Student: The target is a glycosyltransferase family 92 protein from Daphnia, possibly a single domain of it.

Target sequence: METFTLMEAPILDTSTETVDVTVYNCTCGSAAARRGPHQKVIGFSIYGDLSRVDIVQKYLLPLRETIRTIPSIYPDWTVRIHHNMQLDDEYNSSWTIFQNVLEIGSHVDLCNVTETVNNWKMKNDLFAMTWRWLPLLDDMVDTFMSRDSDSLIVVPREQDAVREWLASDEIFHTMKDHPAHCSTSMLGGMWGVKLSDDRPRIVNAFEAIFSTHHKTTYGYDQSLLTDHVWPIAKTSVMAHDSYCCLNSNVSRPFPSKRGEGLLFVGGRNRPEERLRWPCPPMCRPANMTPEWIYC

Starting minibinder: MEDEFVERAAEFLHEYLRMPKEKAKEVLKDFAEDDPEMAELFLKHGDDPEVQLEFMIRFFQWLHEHGYHYYDFYDDDDDDY

A model of the two together, with the target as the first chain:
Amino acid sequence: METFTLMEAPILDTSTETVDVTVYNCTCGSAAARRGPHQKVIGFSIYGDLSRVDIVQKYLLPLRETIRTIPSIYPDWTVRIHHNMQLDDEYNSSWTIFQNVLEIGSHVDLCNVTETVNNWKMKNDLFAMTWRWLPLLDDMVDTFMSRDSDSLIVVPREQDAVREWLASDEIFHTMKDHPAHCSTSMLGGMWGVKLSDDRPRIVNAFEAIFSTHHKTTYGYDQSLLTDHVWPIAKTSVMAHDSYCCLNSNVSRPFPSKRGEGLLFVGGRNRPEERLRWPCPPMCRPANMTPEWIYC
Amino acid sequence: MEDEFVERAAEFLHEYLRMPKEKAKEVLKDFAEDDPEMAELFLKHGDDPEVQLEFMIRFFQWLHEHGYHYYDFYDDDDDDY
Repeated sequence: METFTLMEAPILDTSTETVDVTVYNCTCGSAAARRGPHQKVIGFSIYGDLSRVDIVQKYLLPLRETIRTIPSIYPDWTVRIHHNMQLDDEYNSSWTIFQNVLEIGSHVDLCNVTETVNNWKMKNDLFAMTWRWLPLLDDMVDTFMSRDSDSLIVVPREQDAVREWLASDEIFHTMKDHPAHCSTSMLGGMWGVKLSDDRPRIVNAFEAIFSTHHKTTYGYDQSLLTDHVWPIAKTSVMAHDSYCCLNSNVSRPFPSKRGEGLLFVGGRNRPEERLRWPCPPMCRPANMTPEWIYC
Repeated sequence: MEDEFVERAAEFLHEYLRMPKEKAKEVLKDFAEDDPEMAELFLKHGDDPEVQLEFMIRFFQWLHEHGYHYYDFYDDDDDDY
């Protein structure tokens, strides 16, 4: 049997007088556990040498802006930022830069992956982009969204898509908003799940992901989703899709038309990342006005 | 036509999506064998945005359908679109 020890770990008996963090299998720190059950969590990964200016500019600064806006865009959601930085070393330049730049709000939990891997007896070779999915093993998490640290939250477009999904009976949510997104079944940072609606199947899929040997190549996380998650997700998914609608028999247009800036969900915080192409006519809403040409 | 398509399509994918050209060319050769109609259309009209869009959608659909892990095209330092 090649399952990691998470499935075999004992859960300590708990007091009935307060929320006891030892009853719940928390995949973050004690602060996250103290929030109690039924959490709605947005998962991020951050890693690399944060003493490098290009890394800070590409990933940390956009993440700071994103987590600052989340309380207004997604009220009552908690952000989990997964990292592997050493917390005890004041001279670790990555940790120092991380703390000084990020300005952690009350809705943000820092999740030390080194501690989680040790506590759950997981493999120590996990691809960093999969760290953001650790909340899917957490008993206190009911609803989850995976996001990229360098992606802009496109308002109201993404917000309205998420709202439509949350109001539906569909368990999974996927978004594709650029022609290049047609290359995979699920984008690693553009999906969500109502974990409490099918926890046994979802946990089983992610335990399999965390038990396999990981590659560190770009897009490997999306291969894992294709192989382990999409087979179950496609049975109950709301798929918002503006360019790849021929790839899915369940896709639908985004509920909000694209703004004049031609931004796309999953795009980075860079001025040159604007769409250049109208949506295919069959991917646009039925009976649309000319204003939906970029759907 | 195949060699010319591969060169022009790799240049397009690099310019707009930052895909490394040499890795893209290997895959684009196989794509052109499977969809020569799209390859011909792109050669003739690849400056037309509608043709560019059709090429991208067909190419990225083709990548997915053939189970290739073309995410190896990009290294960790080259993750811009």

Tutor: All structures and outcomes here are computed predictions, with no binding measurements behind them.

Student: What happens with the binder mutations P49L and Q52W?

Tutor: Predicted binding is greatly reduced. In helix 4, Q52 hydrogen-bonds to the target's W277, which P49 only grazes. A bulky tryptophan may fit poorly there, but the variant cannot be placed reliably, so the cause is uncertain.

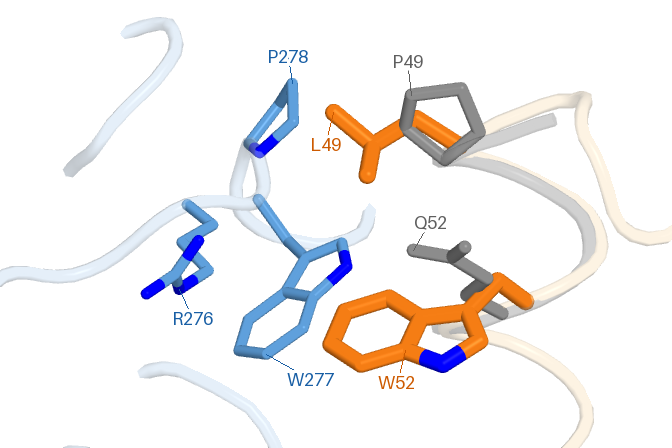
P49L and Q52W overlaid on the earlier pose near target W277, with old side chains gray, new ones orange and target residues blue. In every panel, a dashed line is a polar contact in that particular model; some don't hold up in repeat predictions, and the text doesn't count them.

Student: What about F12L, M56Y and Y71E?

Tutor: This variant scores far below the starting design, still our baseline. M56 normally rests against target P179 and W277, Y71 lies against target Y218 and G219, and F12 skims W277. With several sites altered and no dependable pose, no single mutation can be blamed.

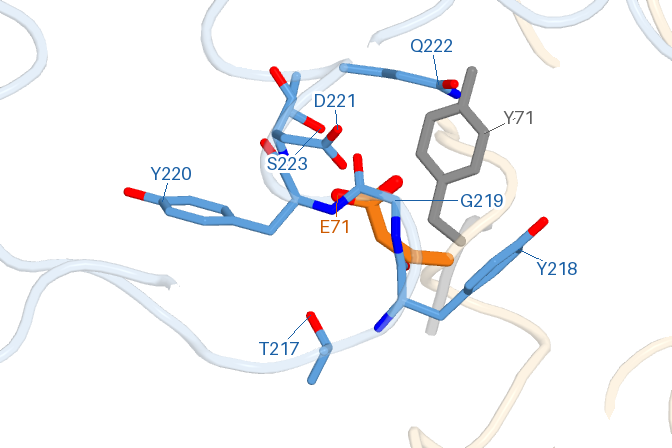
Y71E overlaid on the earlier pose beside target Y218 and G219.

Student: And F12V, F60Y and H69N?

Tutor: The variant is predicted to bind much more weakly, and its placement is again unclear. In the baseline, F60 covers target A180, C182 and S183, while H69 meets target S223. Burying an added hydroxyl at position 60 could be costly, though the other mutations may matter too.

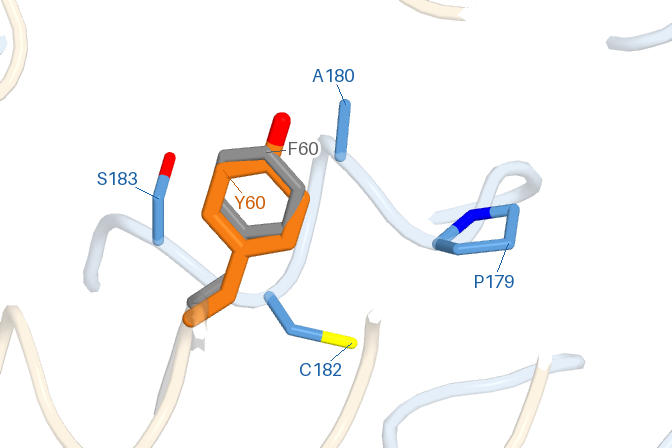
F60Y near target A180, C182 and S183.

Student: How do F60V and H64N fare?

Tutor: They score below the baseline. The smaller valine loses target C182, while N64 hydrogen-bonds to the target's S183 backbone but loses S185. The pose shifts, and binder Q61 parts from target N247. Helix 4 may sit less snugly with this pair.

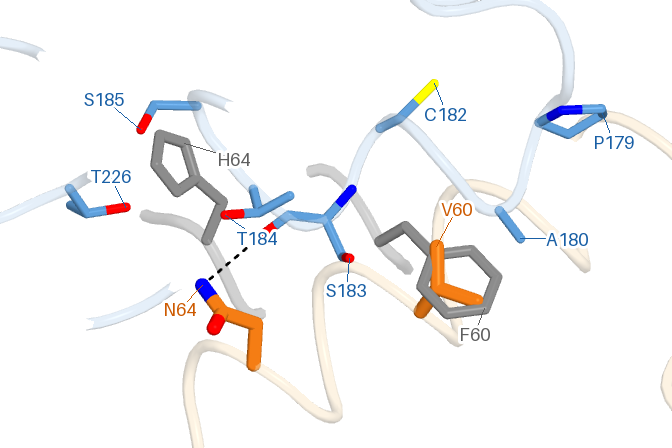
F60V and H64N beside target A180, C182, S183 and S185.

Student: What do D80P and Y81F do at the binder's tail?

Tutor: Predicted binding is improved, and both enter the baseline. Position 80 trades its salt bridge with target R268 for a backbone hydrogen bond and leans on target Y218. Whereas Y81 hardly engages, F81 settles against target H178, F264 and E273, perhaps because a ring without a hydroxyl is easier to bury. Binder R18 also gains a salt bridge to target E273, though it approaches the positive R268 and R270.

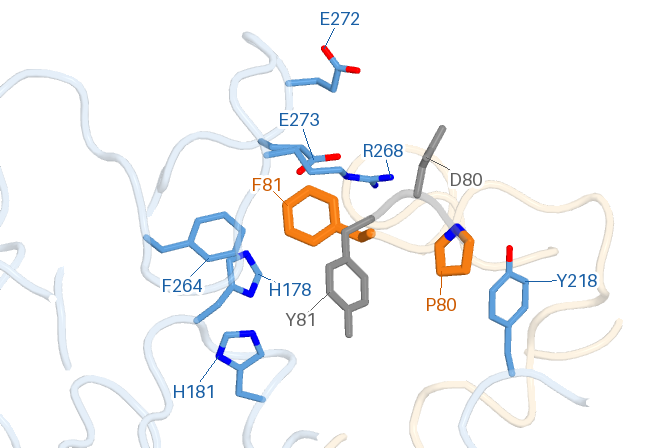
D80P and Y81F among target H178, Y218, F264 and R268.

Student: And P80I with F81Y?

Tutor: This pair is predicted to bind more weakly. I80 keeps proline's contacts, but Y81 withdraws from target H178 and F264, and binder R18 loses its salt bridge. That suggests the hydroxyl is the problem, although it is not isolated.

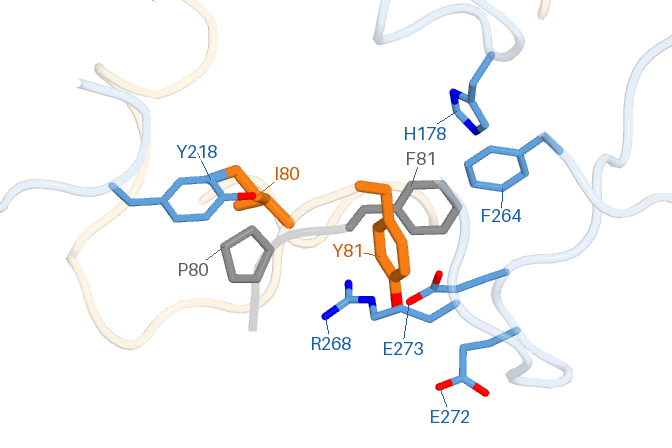
P80I and F81Y near target H178, Y218 and F264.

Student: What comes of L53V and Q61K?

Tutor: The variant scores above the baseline and replaces it. V53 keeps target Y243 and W277 but gives up P179 and P280, and K61 touches target N247 without the former hydrogen bond. Meanwhile, binder I57 reaches target C182 and Y243, and H64 bonds to the target's S183 backbone. The shorter valine may let neighboring residues settle closer.

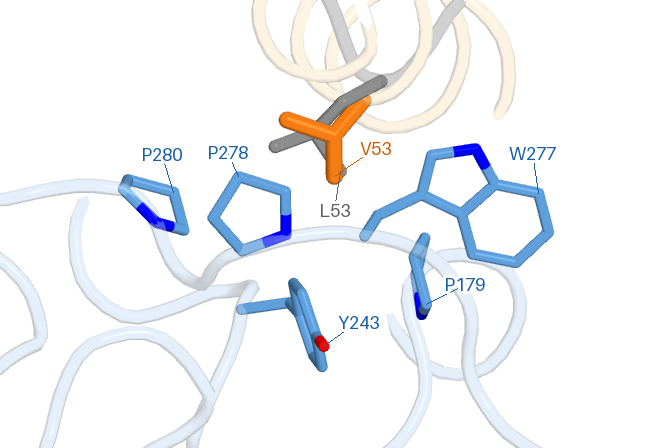
L53V beside target P179, Y243, W277 and P280.

Student: How about M56L and Y71E?

Tutor: Predicted binding is reduced. L56 retains methionine's partners, but E71 loses tyrosine's contact with target Q222 and its hydrogen bond to the G219 backbone. A charged carboxylate is plausibly a poor substitute for a ring against target Y218.

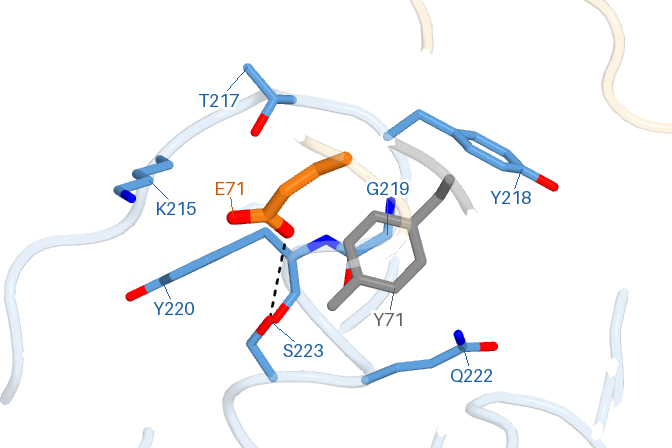
Y71E near target Y218, G219 and Q222.

Student: What about V53L and F60M?

Tutor: They score below the baseline. L53 regains target P179 and P280, but binder I57 loses Y243 and P280. M60 reaches the same residues as phenylalanine, though a flexible chain may cover them less well. Either mutation could be responsible.

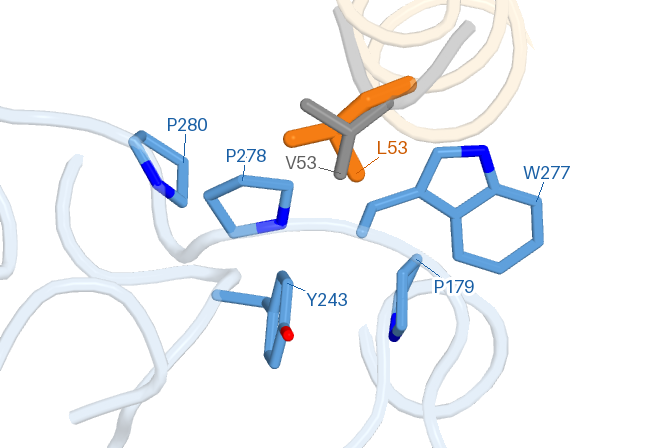
V53L among target P179, Y243 and P280.

Student: And K61L with P80Y?

Tutor: Predicted binding is essentially unchanged, so the baseline stays. L61 keeps target N247 and adds C182. Y80 lies against target Y218 and bonds to R268 through its backbone, where this baseline's proline makes little contact. Binder D79 gains salt bridges while D77 loses one, so the rearrangements may offset each other.

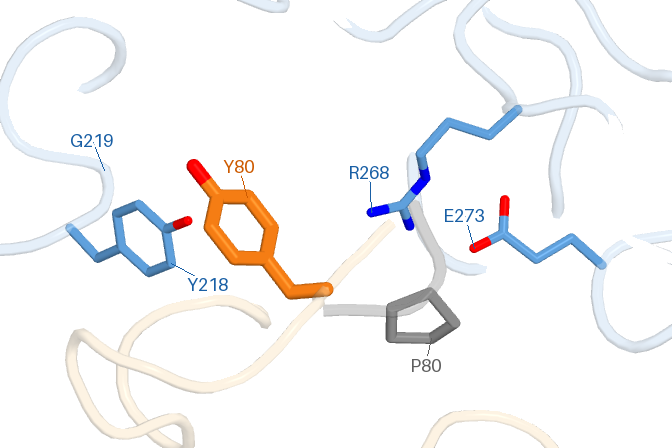
P80Y beside target Y218 and R268.

Student: What do Y71L and D79I do?

Tutor: The variant scores about level with the baseline and is not kept. L71 still meets target Y218 and G219, without tyrosine's hydrogen bond. I79 loses Y218 but preserves its backbone bond to target R268. Since glutamate at 71 has the same partners as leucine, nonpolar character may count for more there than the hydrogen bond.

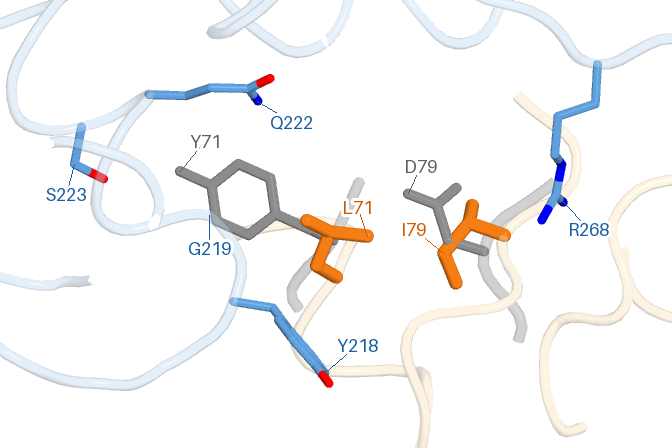
Y71L and D79I near target Y218, G219 and R268.

Student: How do Y16D and Y70I compare?

Tutor: There is little change in predicted binding, and neither is carried forward. In helix 1, D16 keeps target R276 and W277 and adds a salt bridge and a backbone hydrogen bond to R276. I70 loses tyrosine's links to target S183, L187 and Q222. A gain may be cancelling a loss.

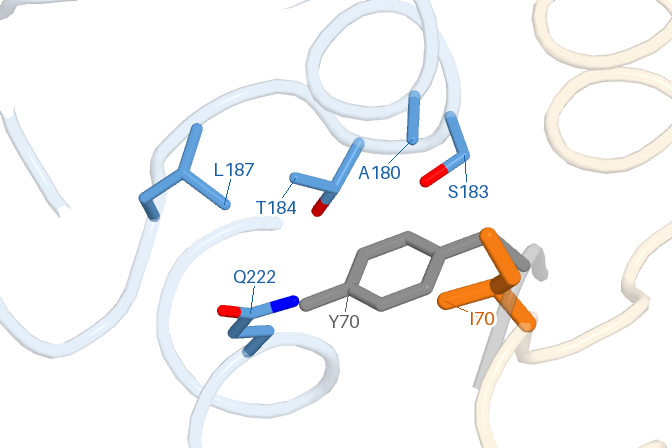
Y70I near target S183, L187 and Q222.

Student: And Y16L with H64S?

Tutor: This variant is predicted to bind more weakly. L16 holds target W277 but loses R276, and S64 has no stable contact where histidine bonds to target S183. The pose shifts, with binder F12 and I57 losing contacts too, so the cost may be spread across the interface.

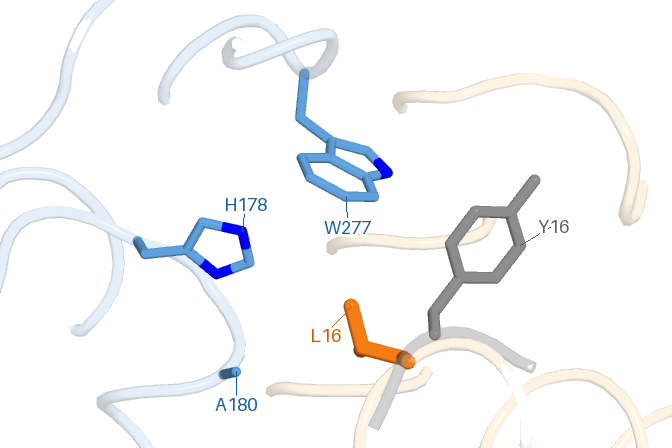
Y16L near target W277, with the old binder overlaid on the new pose.

Student: What about H64G, Y70F and Y74F?

Tutor: Predicted binding is improved, making this the baseline. G64 nearly lets go of target S183, so histidine's bond is dispensable in this combination. F70 keeps its backbone bond to S183 and exchanges target L187 and Q222 for A180, while F74 engages target Y218 more fully. Binder H69 gains target T184 and Q222. Glycine may give the loop room to settle, but the three mutations cannot be separated.

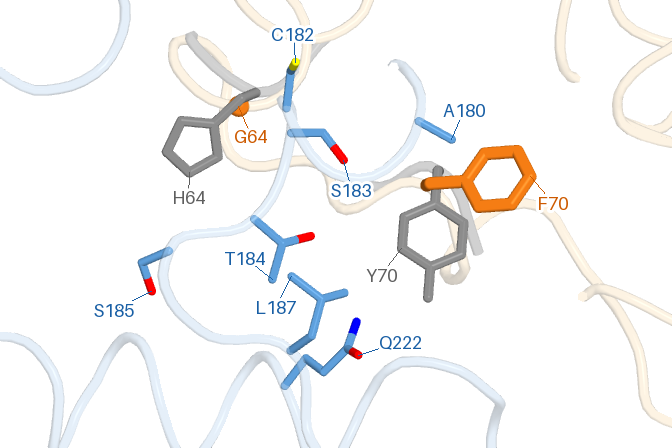
H64G and Y70F around target A180, S183 and T184.

Student: What happens with Y16F and F74Q?

Tutor: The pair scores below the baseline. F16 still touches target R276 and W277, and Q74 still touches Y218, so their direct contacts do not explain it. Binder H69 does lose target T184 and Q222, which may reflect a less well seated loop.

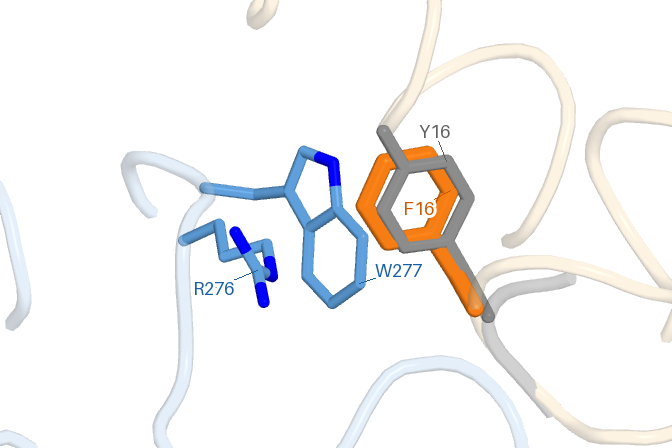
Y16F beside target R276 and W277.

Student: And E50V with K61R?

Tutor: Predicted binding is about the same, and the baseline stands. Position 50 only brushes target P278 either way, and arginine meets target N247 as lysine does.

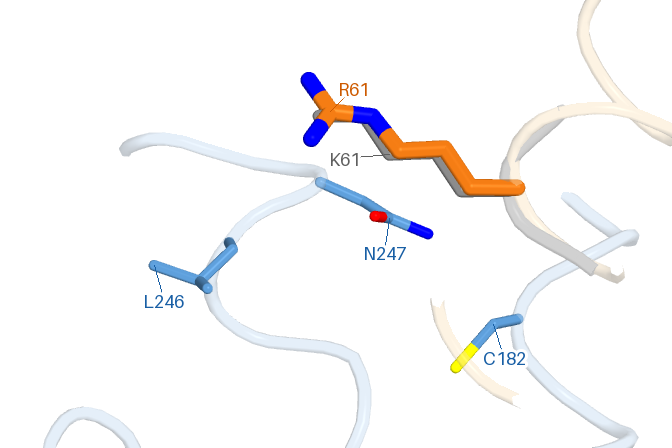
K61R near target L246 and N247.

Student: Which design comes out best overall?

Tutor: The one carrying L53V, Q61K, H64G, Y70F, Y74F, D80P and Y81F. It scores far above the start, with a confidently predicted interface.

Final sequence: MEDEFVERAAEFLHEYLRMPKEKAKEVLKDFAEDDPEMAELFLKHGDDPEVQVEFMIRFFKWLGEHGYHFYDFFDDDDDPF

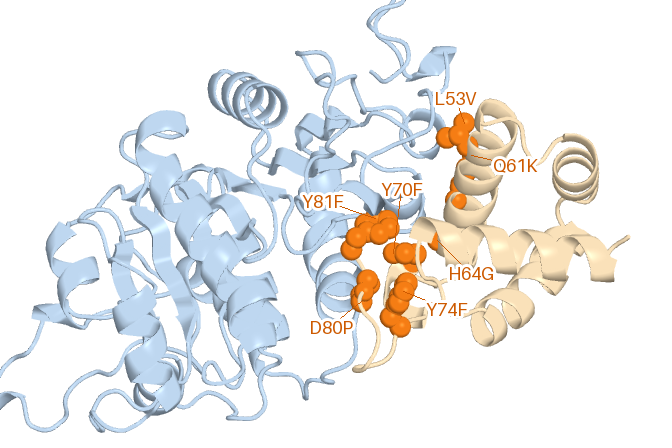
The final complex, with the target pale blue, the binder pale orange and side chains that differ from the start as orange spheres.

Student: What does this target want from a binder?

Tutor: The predictions favor mostly nonpolar contact over several patches, though grouped mutations make each preference an inference. Binder F12, Y16, V53 and M56 gather around target W277, with Q52 supplying a hydrogen bond and I57 meeting nearby Y243. Phenylalanines at 60 and 70 cover the target's A180 region, while H69 bonds to T184 and S223.

Along target Y218, the favored residues are tyrosine or leucine at 71 and a ring at 74. At the tail, backbone bonds hold target R268, and phenylalanine at 81 suits H178 and F264. Positions 50, 61, 79 and 80 appear more tolerant.

The predictions argue against replacing F60, putting glutamate at 71, restoring the hydroxyl at 81, or combining P49L with Q52W.